Mutations of an antibody Fv against a glutaredoxin family protein

A leucine on a helix of the target, a bacterial glutaredoxin family protein, lies where side chains from both domains of the starting antibody Fv converge. All structures and binding outcomes described here are computed rather than measured.

Target sequence: MSQKLKLNLYYRQQCHLCEDMLQLLQPYIDDKNIQLEVFDIDTDPKLLEKYTLLIPVLTDQDDNEICHYFFDKISFEDYLNKVSKCINAK

Starting Fv: VH: EVQLVESGGGLVQPGRSLRLSCTTSGFTFSDYIMSWFRQAPGKGLEWVGFILDKAQGGTAEYAAFVKGRFTISRDDSRSIAYLQMTSLKPEDTAVYYCSRYDGIRTPYDYWGQGTLVTVSS VL: DILMTQTPLSLSVTPGQPASISCKSSQSVVENNTRRGLYWYLQKPGQSPQLLIYEISNRFSGVPERFSGSGSGTDFTLKIRRVEAEDVGVYYCMQLLRLPLTFGQGTKVEIK

In silico complex, binder last:
């Protein structure tokens, strides 16, 4: 089984906070800690209605929110550690 | 002391235009989504629209009943949000409020006192 | 659009007695366990709205402990354990799960 955590990023073009969050996530993608799928909310009216006020929004693969607006590295790494322990536990 | 003060309301005839201002102080205006709400006399609250902070892209969204007639803009250097209303109808008669949202947890924690717009012939 | 329906629309309460206000949404305003898009506002006579409860059950700063919010899915309740004279006004629920933002019709609370 893959040990990568699958995450979703909801974002918009010309959104500096969105670009910042993507850049802050890049080391985790490069280190193969996460697999990130990026969704442009302007391409789907349902995503636009849901996320416009909140962007950027980072969720797990089941769309449970991890954070939105600002990226908090400490909280994110704590989240990753907790989820990694659950995935790897026997 | 967070302050928001709406101004520019008044009596106007149907079909005319009016620009409302929301003058703010006591917070970093450029970090906030600015939203407009209205309340017809004796009625409930109704969302009109908002404009995002620039860090989220600075775009505006509107309620269906004002789309195409109202425009929200912001001047971050002066800490003012605007509601430009055109093609006004009697149904637009209301107290108009502005409020702020940081995009995080507590939406619309502070509101202005409101400014009355009356559209009547 | 998510329709928000409040009941009752008007409530007269003897001072010191409890009050309960219901807010029902036409669609869930809670998504997974992480999006809790239900908020309560109070508009006192002659004043602007003020935030009372955010994310269903969290009291905003300075809101007395006699106010509590609860609910899930489509059914939400604001409770005032012992109503005081300063609690008079119109209470609104609001959803912030998806655009357009929508409010309940309001519940007017008065003291007998």
């Amino acid at each position: 089984m893959s040990q990568k955590l699958k995450l979703n990023l909801y974002y918009r073009q010309q959104c500096h906070l969105c670009e910042d969050m993507l850049q802050l996530l890049q080391p985790y993608i490069d280190d193969k800690n996460i697999q990130l799928e990026v969704f442009d909310i302007d391409t789907d009216p349902k995503l636009l209605e849901k996320y416009t006020l909140l962007i950027p929004v980072l969720t797990d693969q089941d769309d449970n929110e991890i954070c939105h607006y600002f990226f908090d590295k400490i909280s994110f790494e704590d989240y990753l550690n907790k989820v990694s322990k659950c995935i790897n536990a026997k | 002391e967070v302050q928001l003060v709406e101004s520019g309301g008044g009596l106007v005839q149907p079909g005319r235009s009016l620009r409302l201002s929301c003058t703010t102080s006591g917070f970093t205006f450029s970090d906030y989504i600015m939203s407009w709400f209205r309340q017809a006399p004796g009625k409930g609250l109704e969302w009109v629209g908002f404009i995002l902070d620039k860090a989220q892209g600075g775009t505006a969204e509107y309620a269906a009943f004002v789309k195409g007639r109202f425009t929200i803009s912001r001047d971050d250097s002066r800490s003012i949000a605007y509601l430009q209303m055109t093609s006004l109808k009697p149904e637009d008669t209301a107290v108009y409020y502005c409020s702020r949202y940081d995009g995080i947890r507590t939406p619309y924690d502070y509101w202005g006192q409101g400014t009355l717009v009356t559209v009547s012939s | 659009d998510i329709l928000m329906t409040q009941t009752p629309l008007s409530l007269s309460v003897t001072p010191g007695q409890p009050a309960s206000i219901s807010c029902k949404s036409s669609q869930s305003v809670v998504e997974n366990n992480t999006r809790r898009g239900l908020y309560w506002y109070l508009q006192k006579p002659g004043q602007s709205p003020q935030l009372l409860i955010y994310e269903i059950s969290n009291r905003f700063s300075g809101v007395p402990e006699r106010f509590s919010g609860s609910g899930s899915g489509t059914d939400f309740t604001l409770k005032i354990r012992r109503v005081e004279a300063e609690d008079v006004g119109v209470y609104y629920c609001m959803q912030l799960l998806r655009l357009p933002l929508t409010f309940g019709q309001g519940t007017k609370v008065e003291i007998k």

Numbering is sequential along each chain. Binder residues carry the prefix VH or VL, and unprefixed residues belong to the target, including that leucine, Leu53.

(1) VH Ile33→Ala, in CDR-H1, pushes predicted binding upward. The isoleucine rests against Leu53, whereas alanine hardly reaches it. Elsewhere, VH Thr59 gains packing against Arg12, VH Glu61 against Leu48 and VL Leu99 against Thr52, although VH Ile104 loses its backbone hydrogen bond to His68. The smaller side chain may let the Fv settle more favorably. This variant becomes the running best.

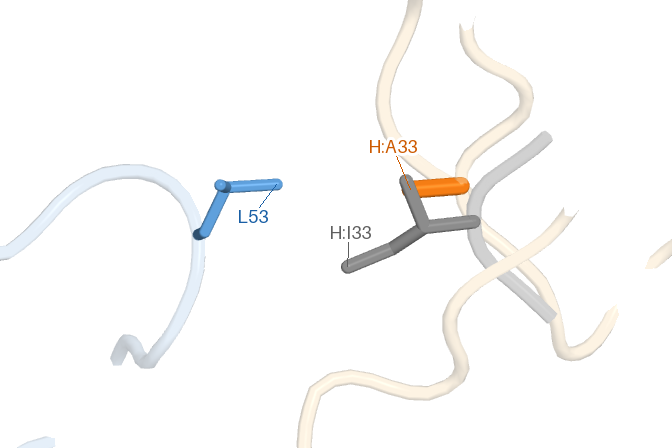
VH Ile33→Ala beside Leu53, with the old side chain gray, the new one orange and target residues blue. Each close-up shows one of several predicted models, with close polar atoms joined by dashes; the description keeps to bonds found in a majority of the models.

(2) The variant with VH Ile104→Pro and VL Arg98→Lys is predicted to bind far less tightly than the running best. In CDR-H3, proline keeps contact with Tyr69 but exchanges Phe70 for Leu54 and His68. In CDR-L3, lysine stays against Glu49 and leaves Lys50. The cost may lie in CDR-H2, where VH Leu52 parts from Thr52 and Leu53, and VH Asp53 loses its hydrogen bond to Tyr69.

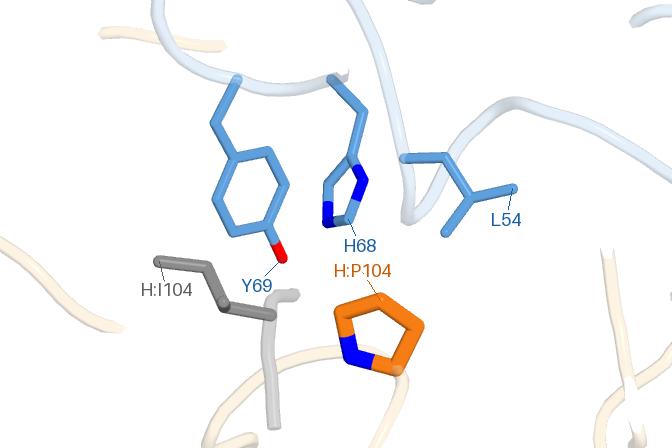
VH Ile104→Pro near Leu54, His68 and Tyr69, with the old binder superimposed on the new pose.

(3) The computed outcome of VH Asp102→Arg with VL Leu99→Gly is a large loss of binding. The CDR-H3 aspartate only grazes Tyr69, while the CDR-L3 leucine lies against Glu49 and Thr52 and forms a backbone hydrogen bond with Glu49. Glycine would remove that packing and might loosen the loop, but the variant cannot be placed reliably.

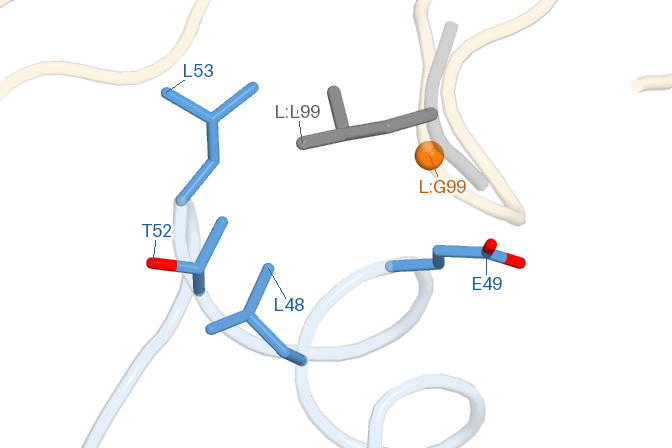
VL Leu99→Gly on the earlier pose, near Glu49 and Thr52.

(4) Incorporating VH Asp31→Glu, VH Gly57→Thr and VL Glu31→Leu is expected to reduce affinity sharply. In the running best, the VH Asp31 backbone bonds to Tyr69, VH Gly57 skirts Arg12, Gln14 and Cys15, and VL Glu31 forms a salt bridge with Lys50. Leucine cannot keep that bridge, and threonine may crowd the target, though no dependable structure confirms either explanation.

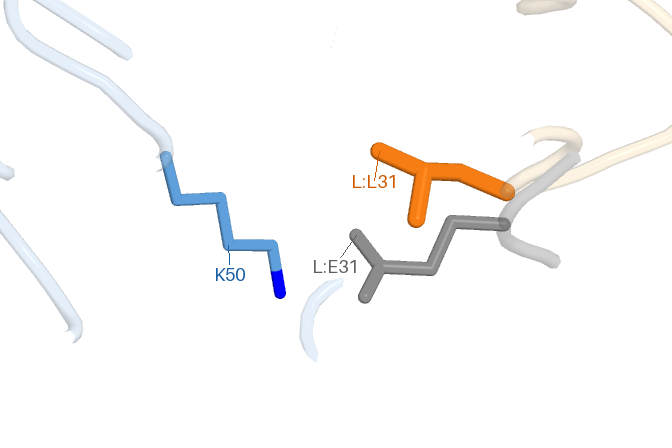
VL Glu31→Leu on the earlier pose, beside Lys50.

(5) For the variant with VH Asp53→His and VH Ala55→Ser, modelled affinity declines. Both CDR-H2 positions keep their interactions: histidine hydrogen-bonds to Tyr69 and adds packing there, while serine retains the backbone bonds with His16 and Leu17. The VH Asp102 backbone even gains a bond to Tyr69, so the contacts do not explain the decline.

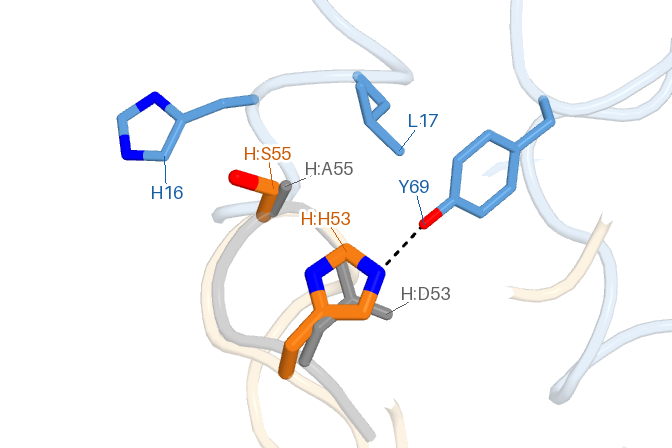
VH Asp53→His and VH Ala55→Ser with His16, Leu17 and Tyr69.

(6) If VH Thr59→Lys and VL Leu96→Ile are applied, predicted binding goes down. In CDR-H2, lysine reaches a salt bridge with Asp42 but replaces threonine's hydrogen bond to Arg12 with a neighboring positive charge, plausibly a poor exchange. The CDR-L3 residue remains at the margin of Leu53 in either form.

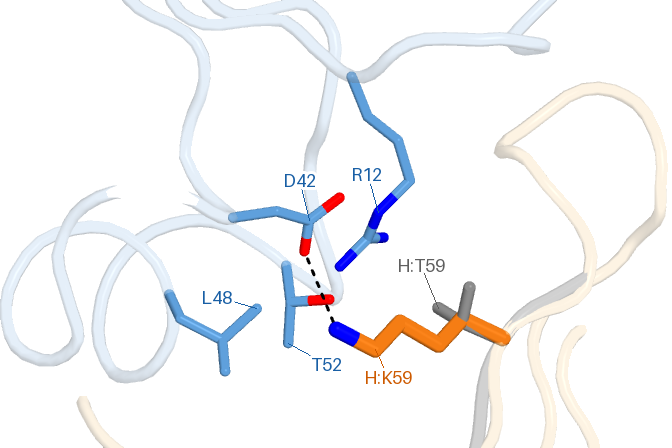
VH Thr59→Lys among Arg12, Asp42, Leu48 and Thr52.

(7) Together, VH Asp31→Arg, VH Gln56→Leu and VL Arg98→Gln push computed binding steeply downward. No reliable complex emerges. Of the original residues, the aspartate bonds to Tyr69 through its backbone and the arginine leans on Glu49 and Lys50. The CDR-H2 glutamine hydrogen-bonds to the backbone of Leu53 and Ile55, which a leucine side chain cannot do, making its loss a likely contributor.

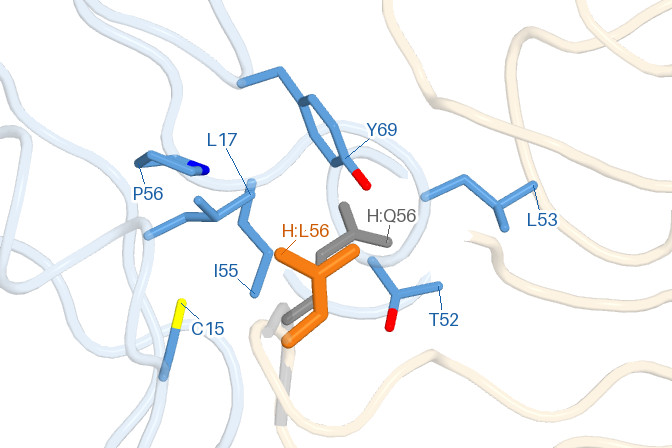
VH Gln56→Leu near Leu53, Ile55 and Tyr69.

(8) The variant with VH Phe50→Leu and VH Ile104→Lys is modelled as binding less tightly than the running best. The smaller CDR-H2 residue keeps Leu53 but loses Thr52. Lysine gives up isoleucine's packing against Tyr69 and Phe70 and scarcely meets His68. Reduced nonpolar contact at both sites could account for the result.

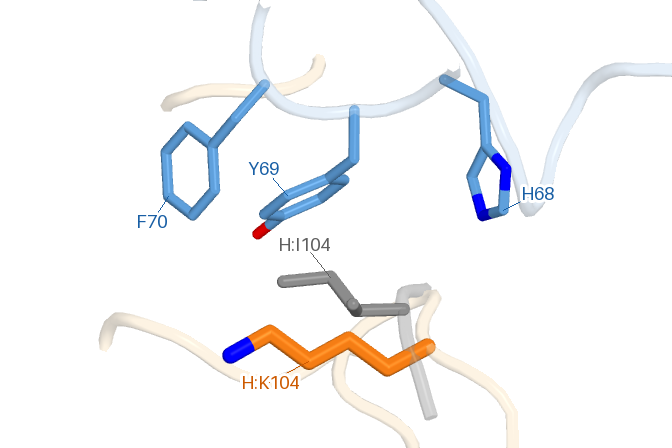
VH Ile104→Lys with His68, Tyr69 and Phe70.

(9) The predicted outcome of VH Ala55→Gly with VL Val29→Leu is a gain in binding. Glycine gives up side-chain contact with Leu17 but preserves the backbone bonds with His16 and Leu17, perhaps with less strain. VL residue 29 has no lasting target contact in either form, yet its CDR-L1 neighbor VL Asn32 trades a hydrogen bond to Asn64 for one to Lys50 and settles against Asp63. The VH Asp102 backbone also bonds to Tyr69. Neither mutation can be credited alone, and both are carried forward.

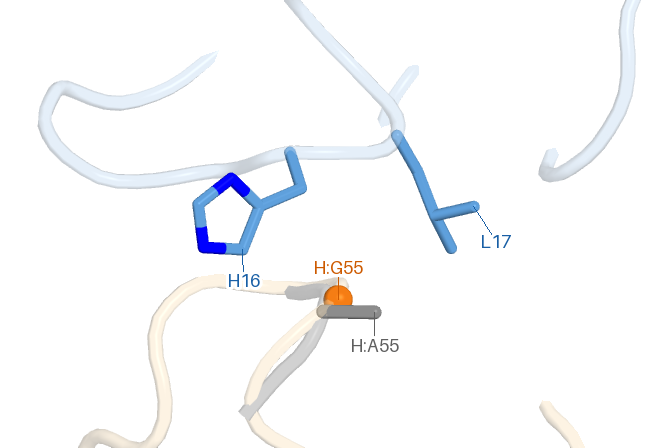
VH Ala55→Gly beside His16 and Leu17.

(10) Incorporating VL Asn32→Phe and VL Arg36→Trp is expected to reduce affinity. Both CDR-L1 aromatics find packing, phenylalanine against Lys50 and Asp63, and tryptophan against Leu54 and His68. However, asparagine's hydrogen bonds to Lys50 and the Asp62 backbone disappear, as do arginine's salt bridge with Glu65 and bond to His68. This charged edge of the site appears to prefer polar partners.

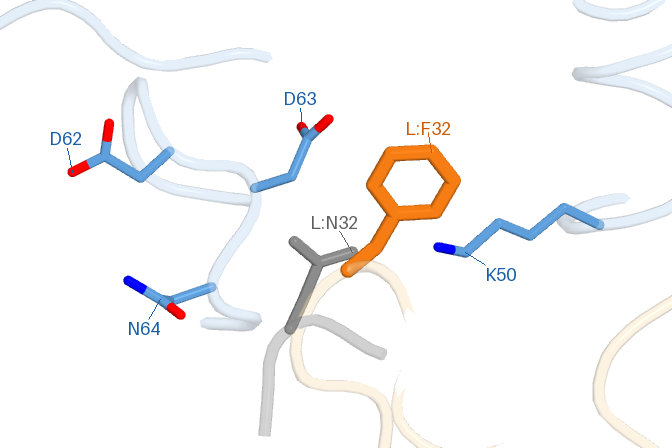
VL Asn32→Phe among Lys50, Asp62, Asp63 and Asn64.

(11) For the variant with VH Gly55→Ser and VH Asp102→Trp, computed affinity declines severely. Both original residues bind through their backbones, glycine to His16 and Leu17 and aspartate to Tyr69. Larger side chains may disturb those loop conformations, but the variant's position on the target is too uncertain to tell.

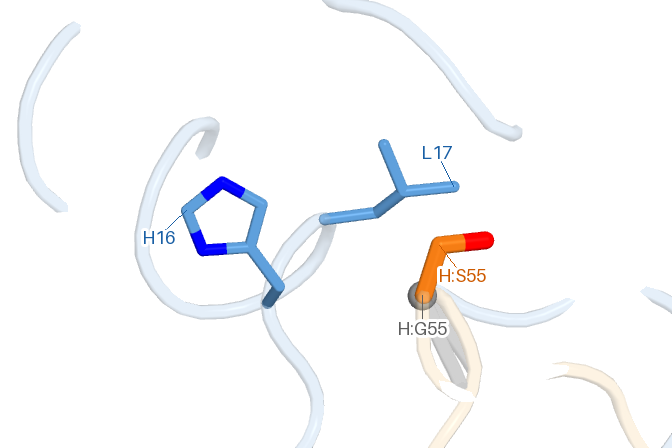
VH Gly55→Ser beside His16 and Leu17.

(12) If VH Gly57→Leu, VH Ile104→Leu and VL Leu99→Lys are applied, predicted binding drops greatly. The mutations add bulk near Arg12, Gln14 and Cys15, reshape the side chain against Tyr69 and Phe70, and put a charge where leucine lies against Glu49 and Thr52. Without a trustworthy structure, the cause remains open.

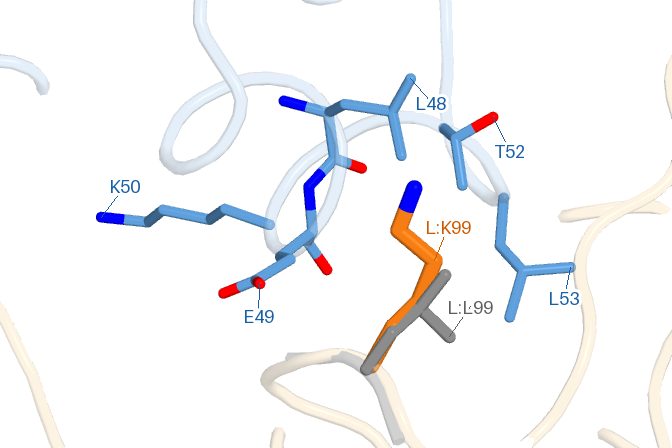
VL Leu99→Lys on the earlier pose, near Glu49, Lys50 and Thr52.

(13) VH Gln56→Leu with VL Leu96→Phe pushes modelled binding far downward. The amide that bonds to the Leu53 and Ile55 backbone is again removed, and again no convincing complex results. The parallel with variant 7 implicates the glutamine, although phenylalanine might also crowd Leu53, which VL Leu96 only brushes.

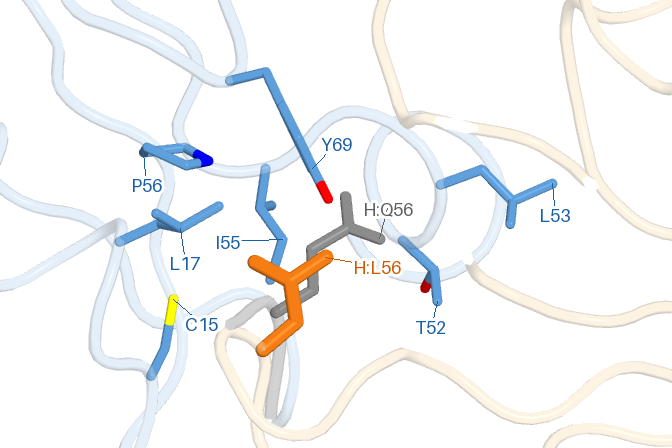
VH Gln56→Leu among Leu17, Leu53, Ile55 and Tyr69.

(14) The variant with VH Ala33→Phe, VH Gln56→Tyr and VH Asp102→Met is predicted to bind much less tightly than the running best. Its geometry is unresolved. Phenylalanine restores bulk near Leu53, where trimming helps, and tyrosine probably cannot reproduce glutamine's bonds to the target backbone. Methionine's effect on the backbone bond to Tyr69 is unknown.

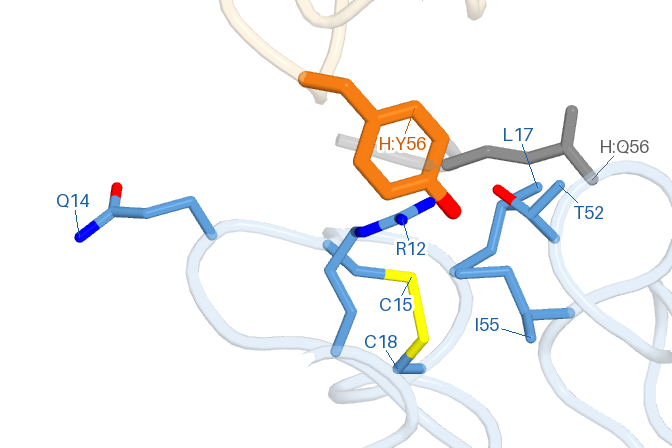
VH Gln56→Tyr on the earlier pose, near Arg12, Cys15, Thr52 and Ile55.

(15) The computed outcome of VH Thr106→Ser is no real change in binding. Neither side chain at this CDR-H3 position engages the target consistently, and the bond from the VH Asp102 backbone to Tyr69 lapses at little apparent cost. The running best keeps threonine.

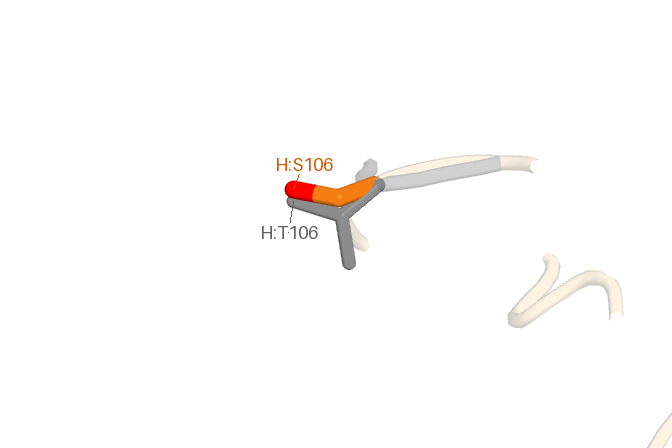
VH Thr106→Ser, with no target residue near enough to draw.

(16) Incorporating VH Gln56→Asn, VH Ile104→Val and VL Asn32→Gly is expected to reduce affinity greatly. All three side chains shrink, and no binding orientation is well supported. Asparagine keeps an amide but may fall short of the Leu53 and Ile55 backbone. Valine offers Tyr69 and Phe70 less surface, and glycine has no side chain to bond with Lys50 or Asp62.

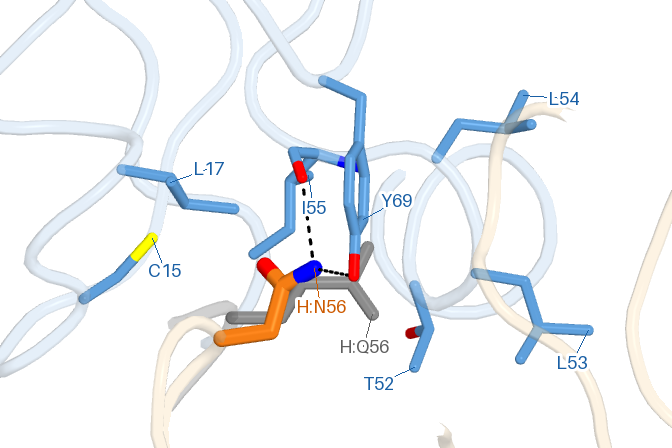
VH Gln56→Asn near Leu53, Ile55 and Tyr69.

(17) For the variant with VH Ile104→Pro, VH Thr106→Ser and VH Pro107→Tyr, predicted affinity improves. Proline retains packing against Tyr69 and Phe70 but loses the backbone bond to His68, which now bonds to the serine. The new tyrosine makes no persistent contact, while VH Tyr101 gains a hydrogen bond to the Leu53 backbone. Bonds from VH Asp102 to Tyr69 and VL Asn32 to Lys50 are lost. Since serine alone is neutral and the same proline accompanies a large loss in variant 2, the benefit may depend on reshaping CDR-H3 as a whole. All three mutations are kept.

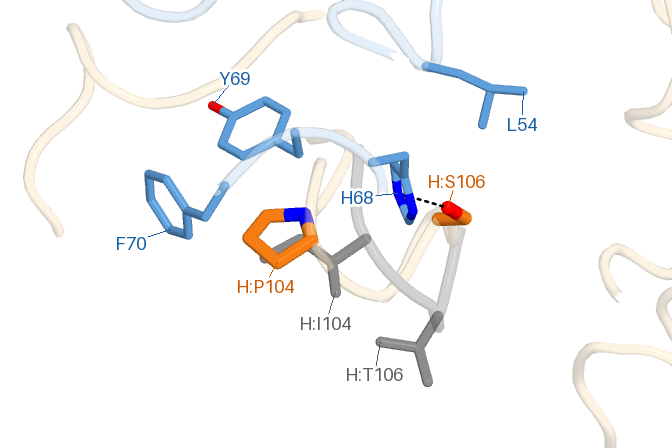
VH Ile104→Pro and VH Thr106→Ser with Leu54, His68, Tyr69 and Phe70.

Variant 17 is the best design overall, with a confidently modelled interface and far better predicted binding than the start. It combines VH Ile33→Ala, VH Ala55→Gly, VH Ile104→Pro, VH Thr106→Ser, VH Pro107→Tyr and VL Val29→Leu.

Final Fv: VH: EVQLVESGGGLVQPGRSLRLSCTTSGFTFSDYAMSWFRQAPGKGLEWVGFILDKGQGGTAEYAAFVKGRFTISRDDSRSIAYLQMTSLKPEDTAVYYCSRYDGPRSYYDYWGQGTLVTVSS VL: DILMTQTPLSLSVTPGQPASISCKSSQSLVENNTRRGLYWYLQKPGQSPQLLIYEISNRFSGVPERFSGSGSGTDFTLKIRRVEAEDVGVYYCMQLLRLPLTFGQGTKVEIK

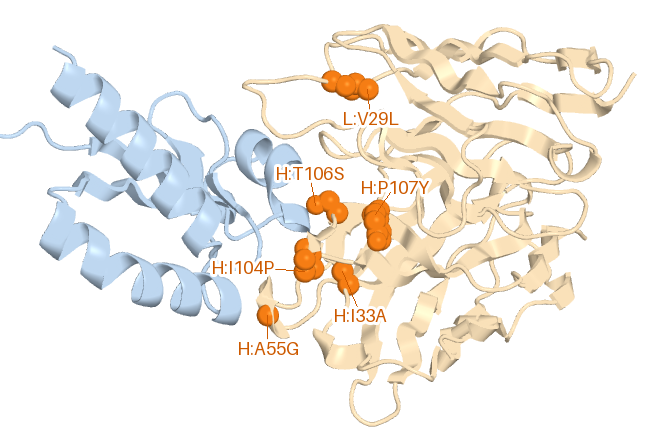
The final complex, with the target pale blue, the binder pale orange and side chains that differ from the start as orange spheres.

Against this target, the predictions favor a nonpolar surround for Leu53, supplied by VH Phe50, VH Leu52, VH Tyr101 and VL Leu101, with a small residue at VH position 33. In CDR-H2 they favor VH Gln56 for bonding to the target backbone, flanked by glycines, and the uncharged, polar VH Thr59 beside Arg12. Tyr69 and Phe70 suit a nonpolar residue at VH position 104, including proline in a compatible loop, with VH Ser106 bonding to His68. On the other side, VL Leu99 covers Glu49 and Thr52, while VL Glu31, VL Asn32 and the CDR-L1 arginines provide polar partners for Lys50 and the loop from Asp62 to Glu65. Although most mutations are tested only in combination, the predictions argue against replacing VH Gln56 or VL Leu99, enlarging those glycines, placing lysine at VH position 59 or 104, and exchanging the polar contacts of CDR-L1 for aromatic bulk.